# A nanobody against UPF0235 protein IVG45_04105

A site that mixes hydrophobic side chains, acidic side chains and exposed backbone poses an awkward chemical problem: a binder has to cover the greasy parts without leaving the polar groups deprived of both water and partners. The site considered here, on UPF0235 protein IVG45_04105, spreads this mixture over a short strand, a helix and several loops.

Target sequence: MAKVKKSKTKGAGKETSKGTAMDSFCGWEGEVLVLNILGTPSAKQDAIGKPKGHQLKVSVTAAPVGGKATDHMVRFLAKEFGVAAGDIEVVFGRFNVNKQLRIKSPKQLPAVISKELAQAG

Starting nanobody: QVQLVESGGGLVQPGGSLRLSCAASGRGFEKYFMNWVRQPPGKGLEWVSGIFSGGSYTTYADSVEGRFTIIRDNDKKMVYLQMTSLKTEDTAVYYCARTKLLSARLEYEGQGTQVTVSS

Co-folded model of the target and the binder:
């Protein structure tokens, strides 16, 4: 019985993407905001924390089981950035506290982001 | 390489209006998050407003929300800042800027345009 022929679309298209290297916790590719995240699952509250090195600390209440904490974080961040969950791509780290996300055209900018924009480049 | 040229500044009374213009050059203008920042006398840079590629999505600093409107024209590679209900606190040099590739910060190339709000 040919079972996995339905997977005809997958696997192959995502050549070895390693994510985007940045020397800060965030960076812009055109209108896309790229975030390097240090996640804290099973926290007391959902919160955008302070930068730590090249990562932004983000806590969520969900447990780190089967990608559930990451799914919860995406929904939380979608609200914080004023986008739909589908506007956020998990580049890597779905099952890891170290993650990279891409947020398309964020309609709201949390203070940690807008303060960085005010810095001279 | 980016070239951004600001214009439209001037002297205006409190409550008045001005429209700033930013002429951009270079490839890919239509894909960038374009911004206005300002530098009040003797102070550091302050982010004012941003507009995304489609022109429908805008964001504003709290201090200008409801008074300033950012607009873009991708065909002409222009960004505008329509300022109304101007206050003395809006006095600054205004710069147009875009996101720097893979940076949290903006690129500035122009001289800016001076806005002075004084009675």

Every structure and effect described here was computed, and none rests on a binding measurement. Numbering runs sequentially along each chain and follows no antibody scheme. At each step a script edited the incumbent, the best nanobody so far, and the variant was compared with it.

## The CDR3 and CDR2 loops

Step 1 combined T99P and L106V in CDR3, the third binding loop. The starting nanobody could not be placed reliably on the target, so neither old residue had assignable contacts. The pair was predicted to weaken binding. The variant's placement was also uncertain, leaving no structural explanation.

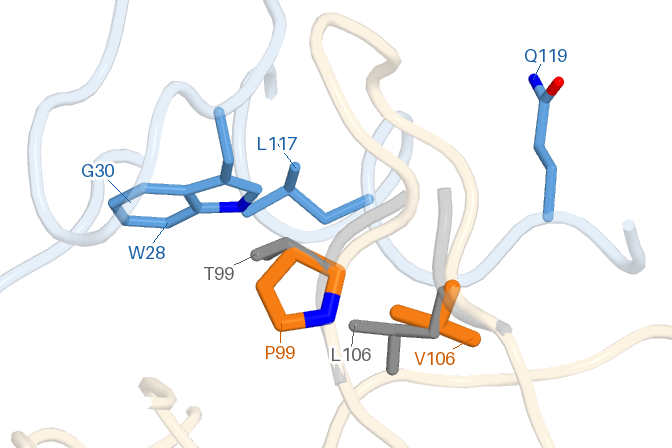
T99P and L106V near target W28, G30, L117 and Q119, with old side chains gray, new ones orange and target residues blue. In every panel, a dashed line is a polar contact in that particular model; a bond that most other predictions lack is treated as absent in the text.

Step 2 paired F52Y in CDR2 with Y108S at the end of CDR3, again with no known contacts for the old residues. This variant was predicted to bind more weakly than the start. It found no dependable pose, and neither edit could be blamed separately.

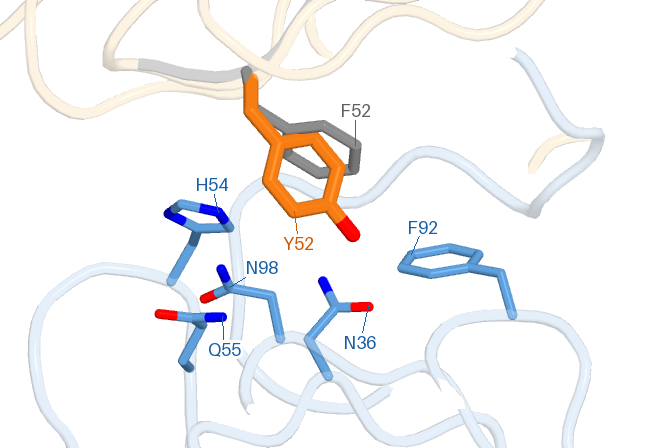
F52Y with target N36, H54, Q55, F92 and N98, the old binder laid onto the new pose.

Step 3 made the single edit F52N, exchanging the same phenylalanine for a small amide. It was predicted to strengthen binding greatly, and the variant became the incumbent. A defined pose emerged, in which binder N52 lay against target W28 and hydrogen-bonded to target E31. Phenylalanine has no side-chain donor, so offering a polar group to this partly polar patch probably helped.

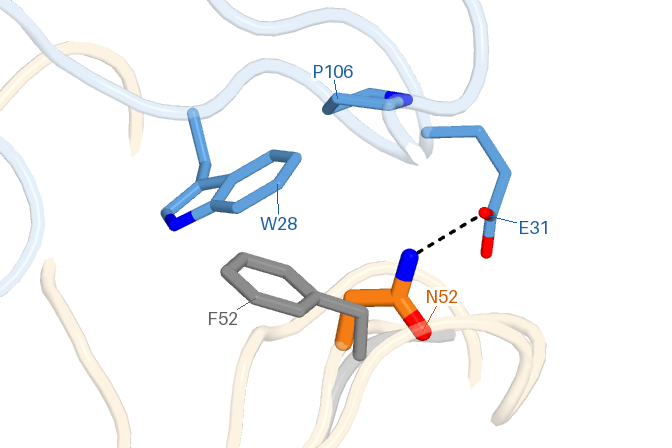
F52N with target W28, E31 and P106, the old binder laid onto the new pose.

## Around the target's tryptophan and the neighbouring loop

Step 4 introduced T59M just beyond CDR2, where the threonine had no persistent contact with the target. The edit was predicted to impair binding severely and was dropped. The variant could no longer be placed with confidence, a loss that the contacts did not explain.

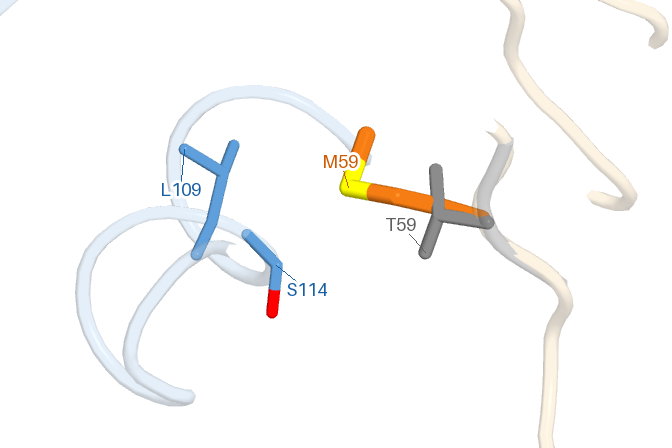
T59M near target L109 and S114, the variant laid onto the incumbent's pose.

Step 5 combined Y57L and L101I. Binder Y57 had rested on target Q108 and L109, while binder L101 only grazed target W28. The variant was predicted to bind much more tightly, and both edits were carried forward. Binder L57 now touched target W28 and L109, and binder I101 remained at the fringe of the tryptophan. A leucine bridging hydrophobic side chains offered a plausible reason, although neither edit was tested alone.

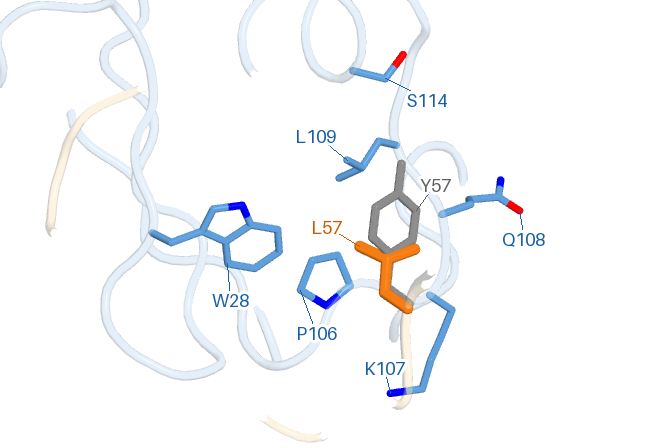
Y57L among target W28, P106, K107, Q108, L109 and S114.

Step 6 joined F33I in CDR1 to L102Y in CDR3. Binder F33 had packed against target W28. Binder L102 had nestled among target T20, M22, E29 and V34, its backbone hydrogen-bonded to that of target W28. Together the edits were predicted to weaken binding sharply, and no reliable pose remained. Removing an aromatic partner for the tryptophan, crowding the leucine's niche, or both could have been responsible.

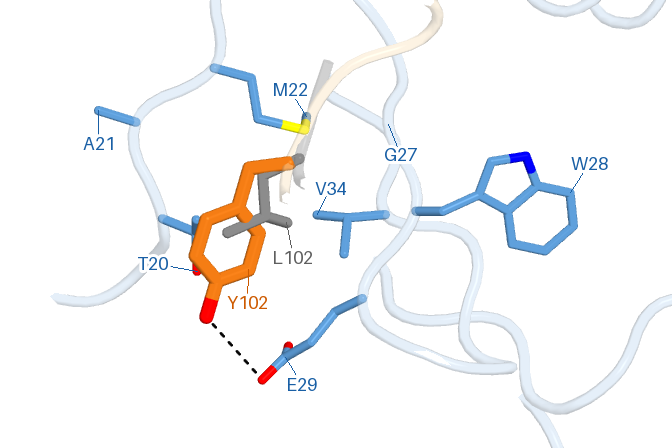
L102Y with target T20, M22, W28, E29, V34 and their neighbours.

## The acidic turn and the strand beside it

Step 7 made the CDR2 edit G54E, where the glycine backbone had hydrogen-bonded to target E31. The variant was predicted to bind far more weakly. The new glutamate formed a hydrogen bond with target S105 but sat close to target E31, and binder S53 lost its bond to the backbone of target G30. Repulsion between the carboxylates probably outweighed the new bond.

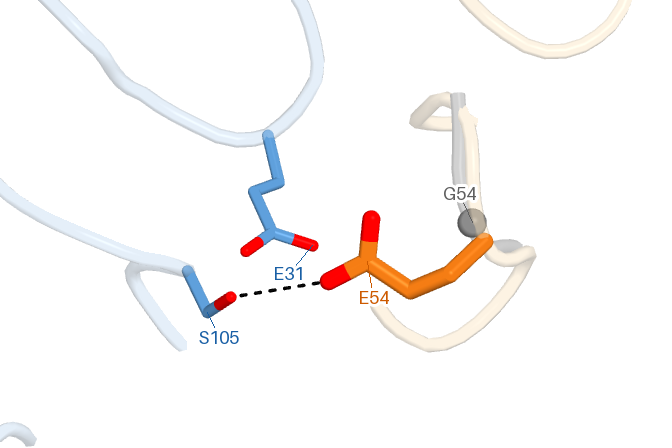
G54E beside target E31 and S105.

Step 8 combined S53D and Y108F. Binder S53 had lain against target G30 and hydrogen-bonded with both it and target E31, while binder Y108 had bonded to the backbone of target A120. The pair was predicted to impair binding greatly, and the pose became uncertain. Aspartate would have brought negative charge to an acidic turn, and phenylalanine lacks tyrosine's hydroxyl, so either edit could have been costly.

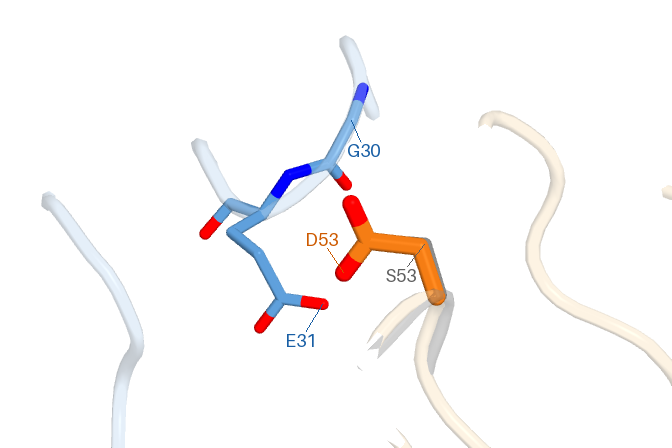
S53D beside target G30 and E31, the variant laid onto the incumbent's pose.

Step 9 tried F33L with L106S. Binder F33 had contacted target W28, and binder L106 had brushed target Q119 and A120. Much weaker binding was predicted, with no trustworthy pose. Both variants lacking the ring at binder position 33 had now fared badly, which suggested that aromatic packing mattered, but each had carried a second edit.

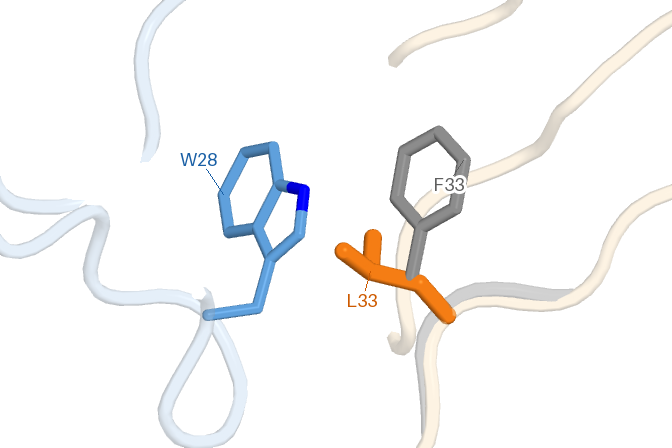
F33L against target W28, the variant laid onto the incumbent's pose.

## CDR3 between strand and helix

Step 10 combined S103E and L106V. Binder S103 had hydrogen-bonded to target D23, and binder L106 had made only glancing contact with target Q119 and A120. The edits were predicted to weaken binding greatly, and the variant had no settled placement. Putting an acid where an aspartate had found a partner was a likely cost, though L106V, also present in step 1, could have contributed.

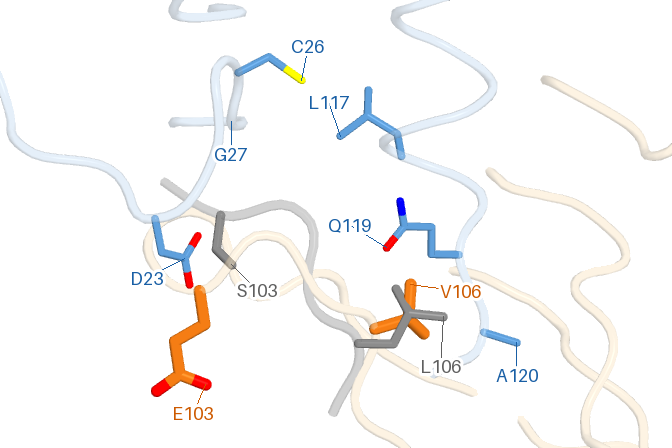
S103E and L106V near target D23, C26, G27, L117, Q119 and A120, the variant laid onto the incumbent's pose.

Step 11 paired L102Y with A104N. Binder L102 had occupied its niche among target T20, M22, E29 and V34, and binder A104 had touched target E116. The variant was predicted to bind much more weakly.

Binder Y102 kept the backbone bond to target W28 and added a hydrogen bond to target E29, but no longer packed against target M22 or V34. Binder N104 bonded to target S24 instead of resting on the helix. Elsewhere, binder N52, T59 and L106 gained packing against target W28, L109 and A120, respectively, while binder Y108 lost its bond to the backbone of target A120. The new contacts apparently could not repay these losses, perhaps because exposed hydrogen bonds largely replace bonds to water.

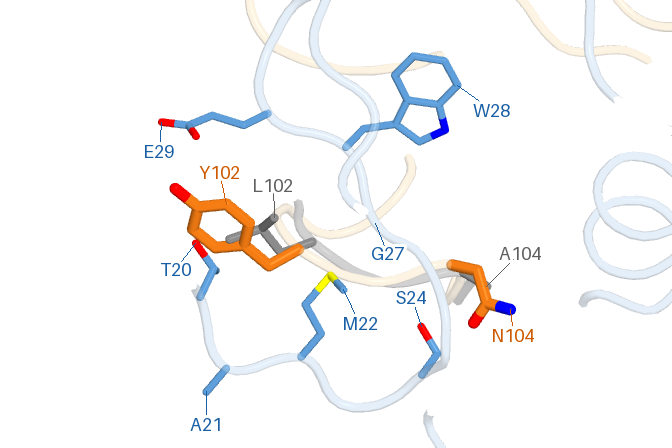
L102Y and A104N with target T20, M22, S24, W28, E29 and adjacent residues.

Step 12 brought together L102E and Y108F, altering the same leucine and the tyrosine that bonded to the backbone of target A120. This was predicted to impair binding heavily, and no pose could be trusted. A carboxylate would have suited neither hydrophobic target M22 and V34 nor acidic target E29, although the missing hydroxyl may also have mattered.

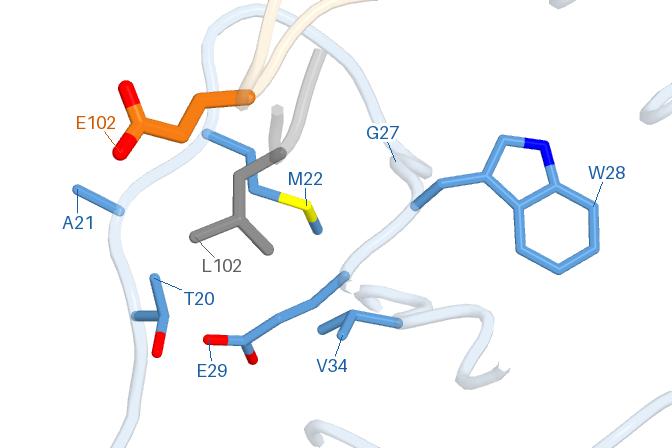
L102E near target T20, M22, W28, E29 and V34, the variant laid onto the incumbent's pose.

Step 13 combined L102I and A104E, at the leucine in the niche and the alanine against target E116. The variant was predicted to bind far more weakly and could not be positioned reliably. Isoleucine branches nearer the backbone and may have fitted poorly, while glutamate may have been repelled by target E116. The design from step 5 remained the incumbent.

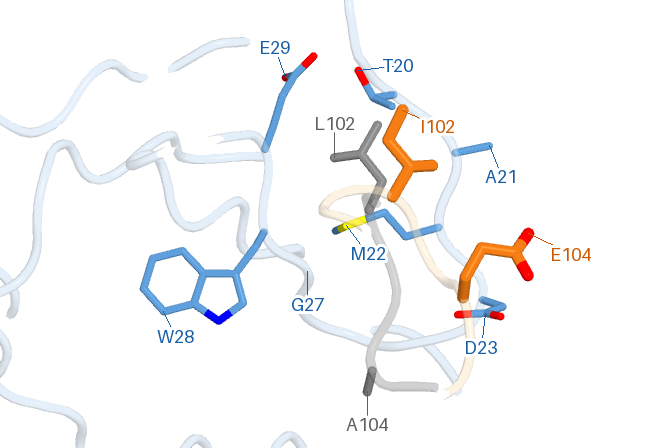
L102I and A104E near target T20, M22, D23, W28 and E29, the variant laid onto the incumbent's pose.

## Where CDR2 and CDR3 meet the strand

Step 14 paired N52Y with I101W. In the incumbent, binder N52 had hydrogen-bonded to target E31, and binder I101 had scarcely reached target W28. The pair was predicted to improve binding, and both edits were kept. Binder Y52 lay against target E31, S105 and P106 and hydrogen-bonded to the proline's backbone, while binder W101 packed against target E29.

The pose also shifted. Binder L45 gained contact with target A118 and A120, binder W47 moved from target A118 to target L109, and binder S53 let go of target G30. The larger rings and wider framework contact probably covered more surface, but neither edit could take sole credit. Tyrosine at binder position 52 had also appeared in the unsuccessful step 2, so its value seemed to depend on the accompanying residues.

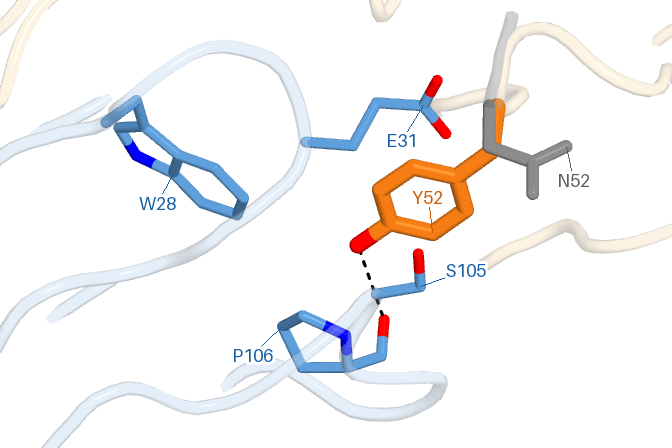
N52Y with target W28, E31, S105 and P106, the old binder laid onto the new pose.

Step 15 made the single edit Y52R, replacing the ring that lay on target E31, S105 and P106. It was predicted to weaken binding greatly. Arginine kept the bond to the backbone of target P106 but packed against target W28 instead. The pose moved, separating binder L45 from target A118 and A120, and binder W47 from target L109. The tyrosine ring had probably supported the orientation that engaged the framework, and a positive charge was no substitute, despite the acids nearby.

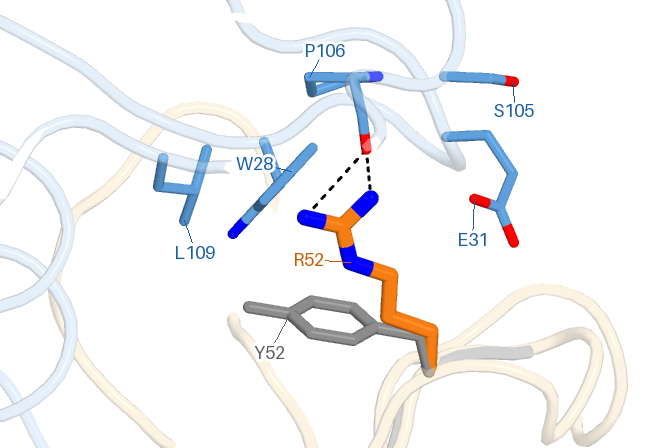
Y52R with target W28, E31, S105, P106 and L109, the old binder laid onto the new pose.

Step 16 introduced S103F, at a serine whose backbone now paired with that of target W28. The variant was predicted to bind much more weakly and lacked a dependable pose. Phenylalanine has the same backbone groups, so its bulk may have kept CDR3 from approaching the strand.

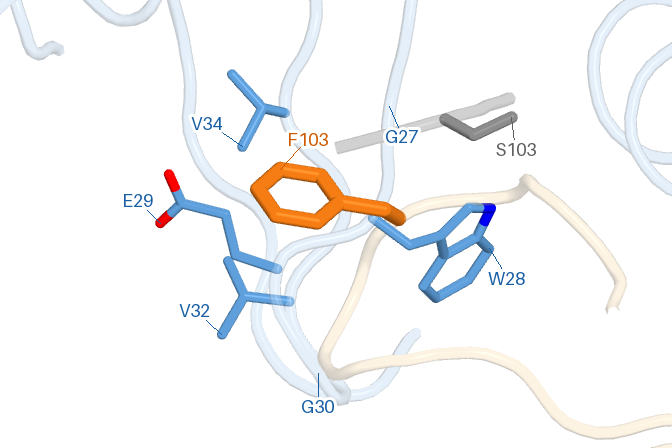
S103F near target G27, W28, E29, G30, V32 and V34, the variant laid onto the incumbent's pose.

## The interface as a whole

The best design was the variant from step 14. It differed from the start by F52Y, Y57L and L101W, had a confidently modelled interface, and was predicted to bind far more tightly.

Final nanobody: QVQLVESGGGLVQPGGSLRLSCAASGRGFEKYFMNWVRQPPGKGLEWVSGIYSGGSLTTYADSVEGRFTIIRDNDKKMVYLQMTSLKTEDTAVYYCARTKWLSARLEYEGQGTQVTVSS

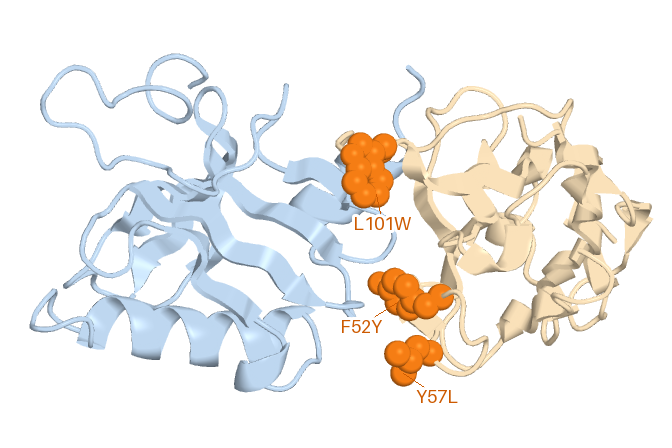
The final complex, with the target pale blue, the binder pale orange and side chains that differ from the start as orange spheres.

The predictions favored a CDR3 that paired backbone to backbone with the target, through binder L102 and S103 at target W28, and binder A104 and L106 at target L117. They preferred leucine at binder positions 102 and 106, small residues at 103 and 104, and tyrosine at 108, though most of that evidence came from paired edits. Binder R105, never varied, formed a salt bridge with target E116.

Around that loop, the favored arrangement set binder F33 and T99 against target W28, binder W101 against target E29, and the hydrophobic framework residues L45 and W47 against the target's helix and its flanking loops. In and beside CDR2, it had tyrosine at 52 for packing and hydrogen bonding, serine at 53 bonded to target E31, glycine at 54, leucine at 57, and threonine at 59 bonded to the backbone of target K107.

The predictions disfavored arginine at binder position 52, methionine at 59, bulk at 103 and, less certainly, loss of the ring at 33. Most consistently, they argued against adding negative charge opposite this site's acids: every variant with a new carboxylate at binder position 53, 54, 102, 103 or 104 was predicted to bind far more weakly, although only G54E tested such an edit alone.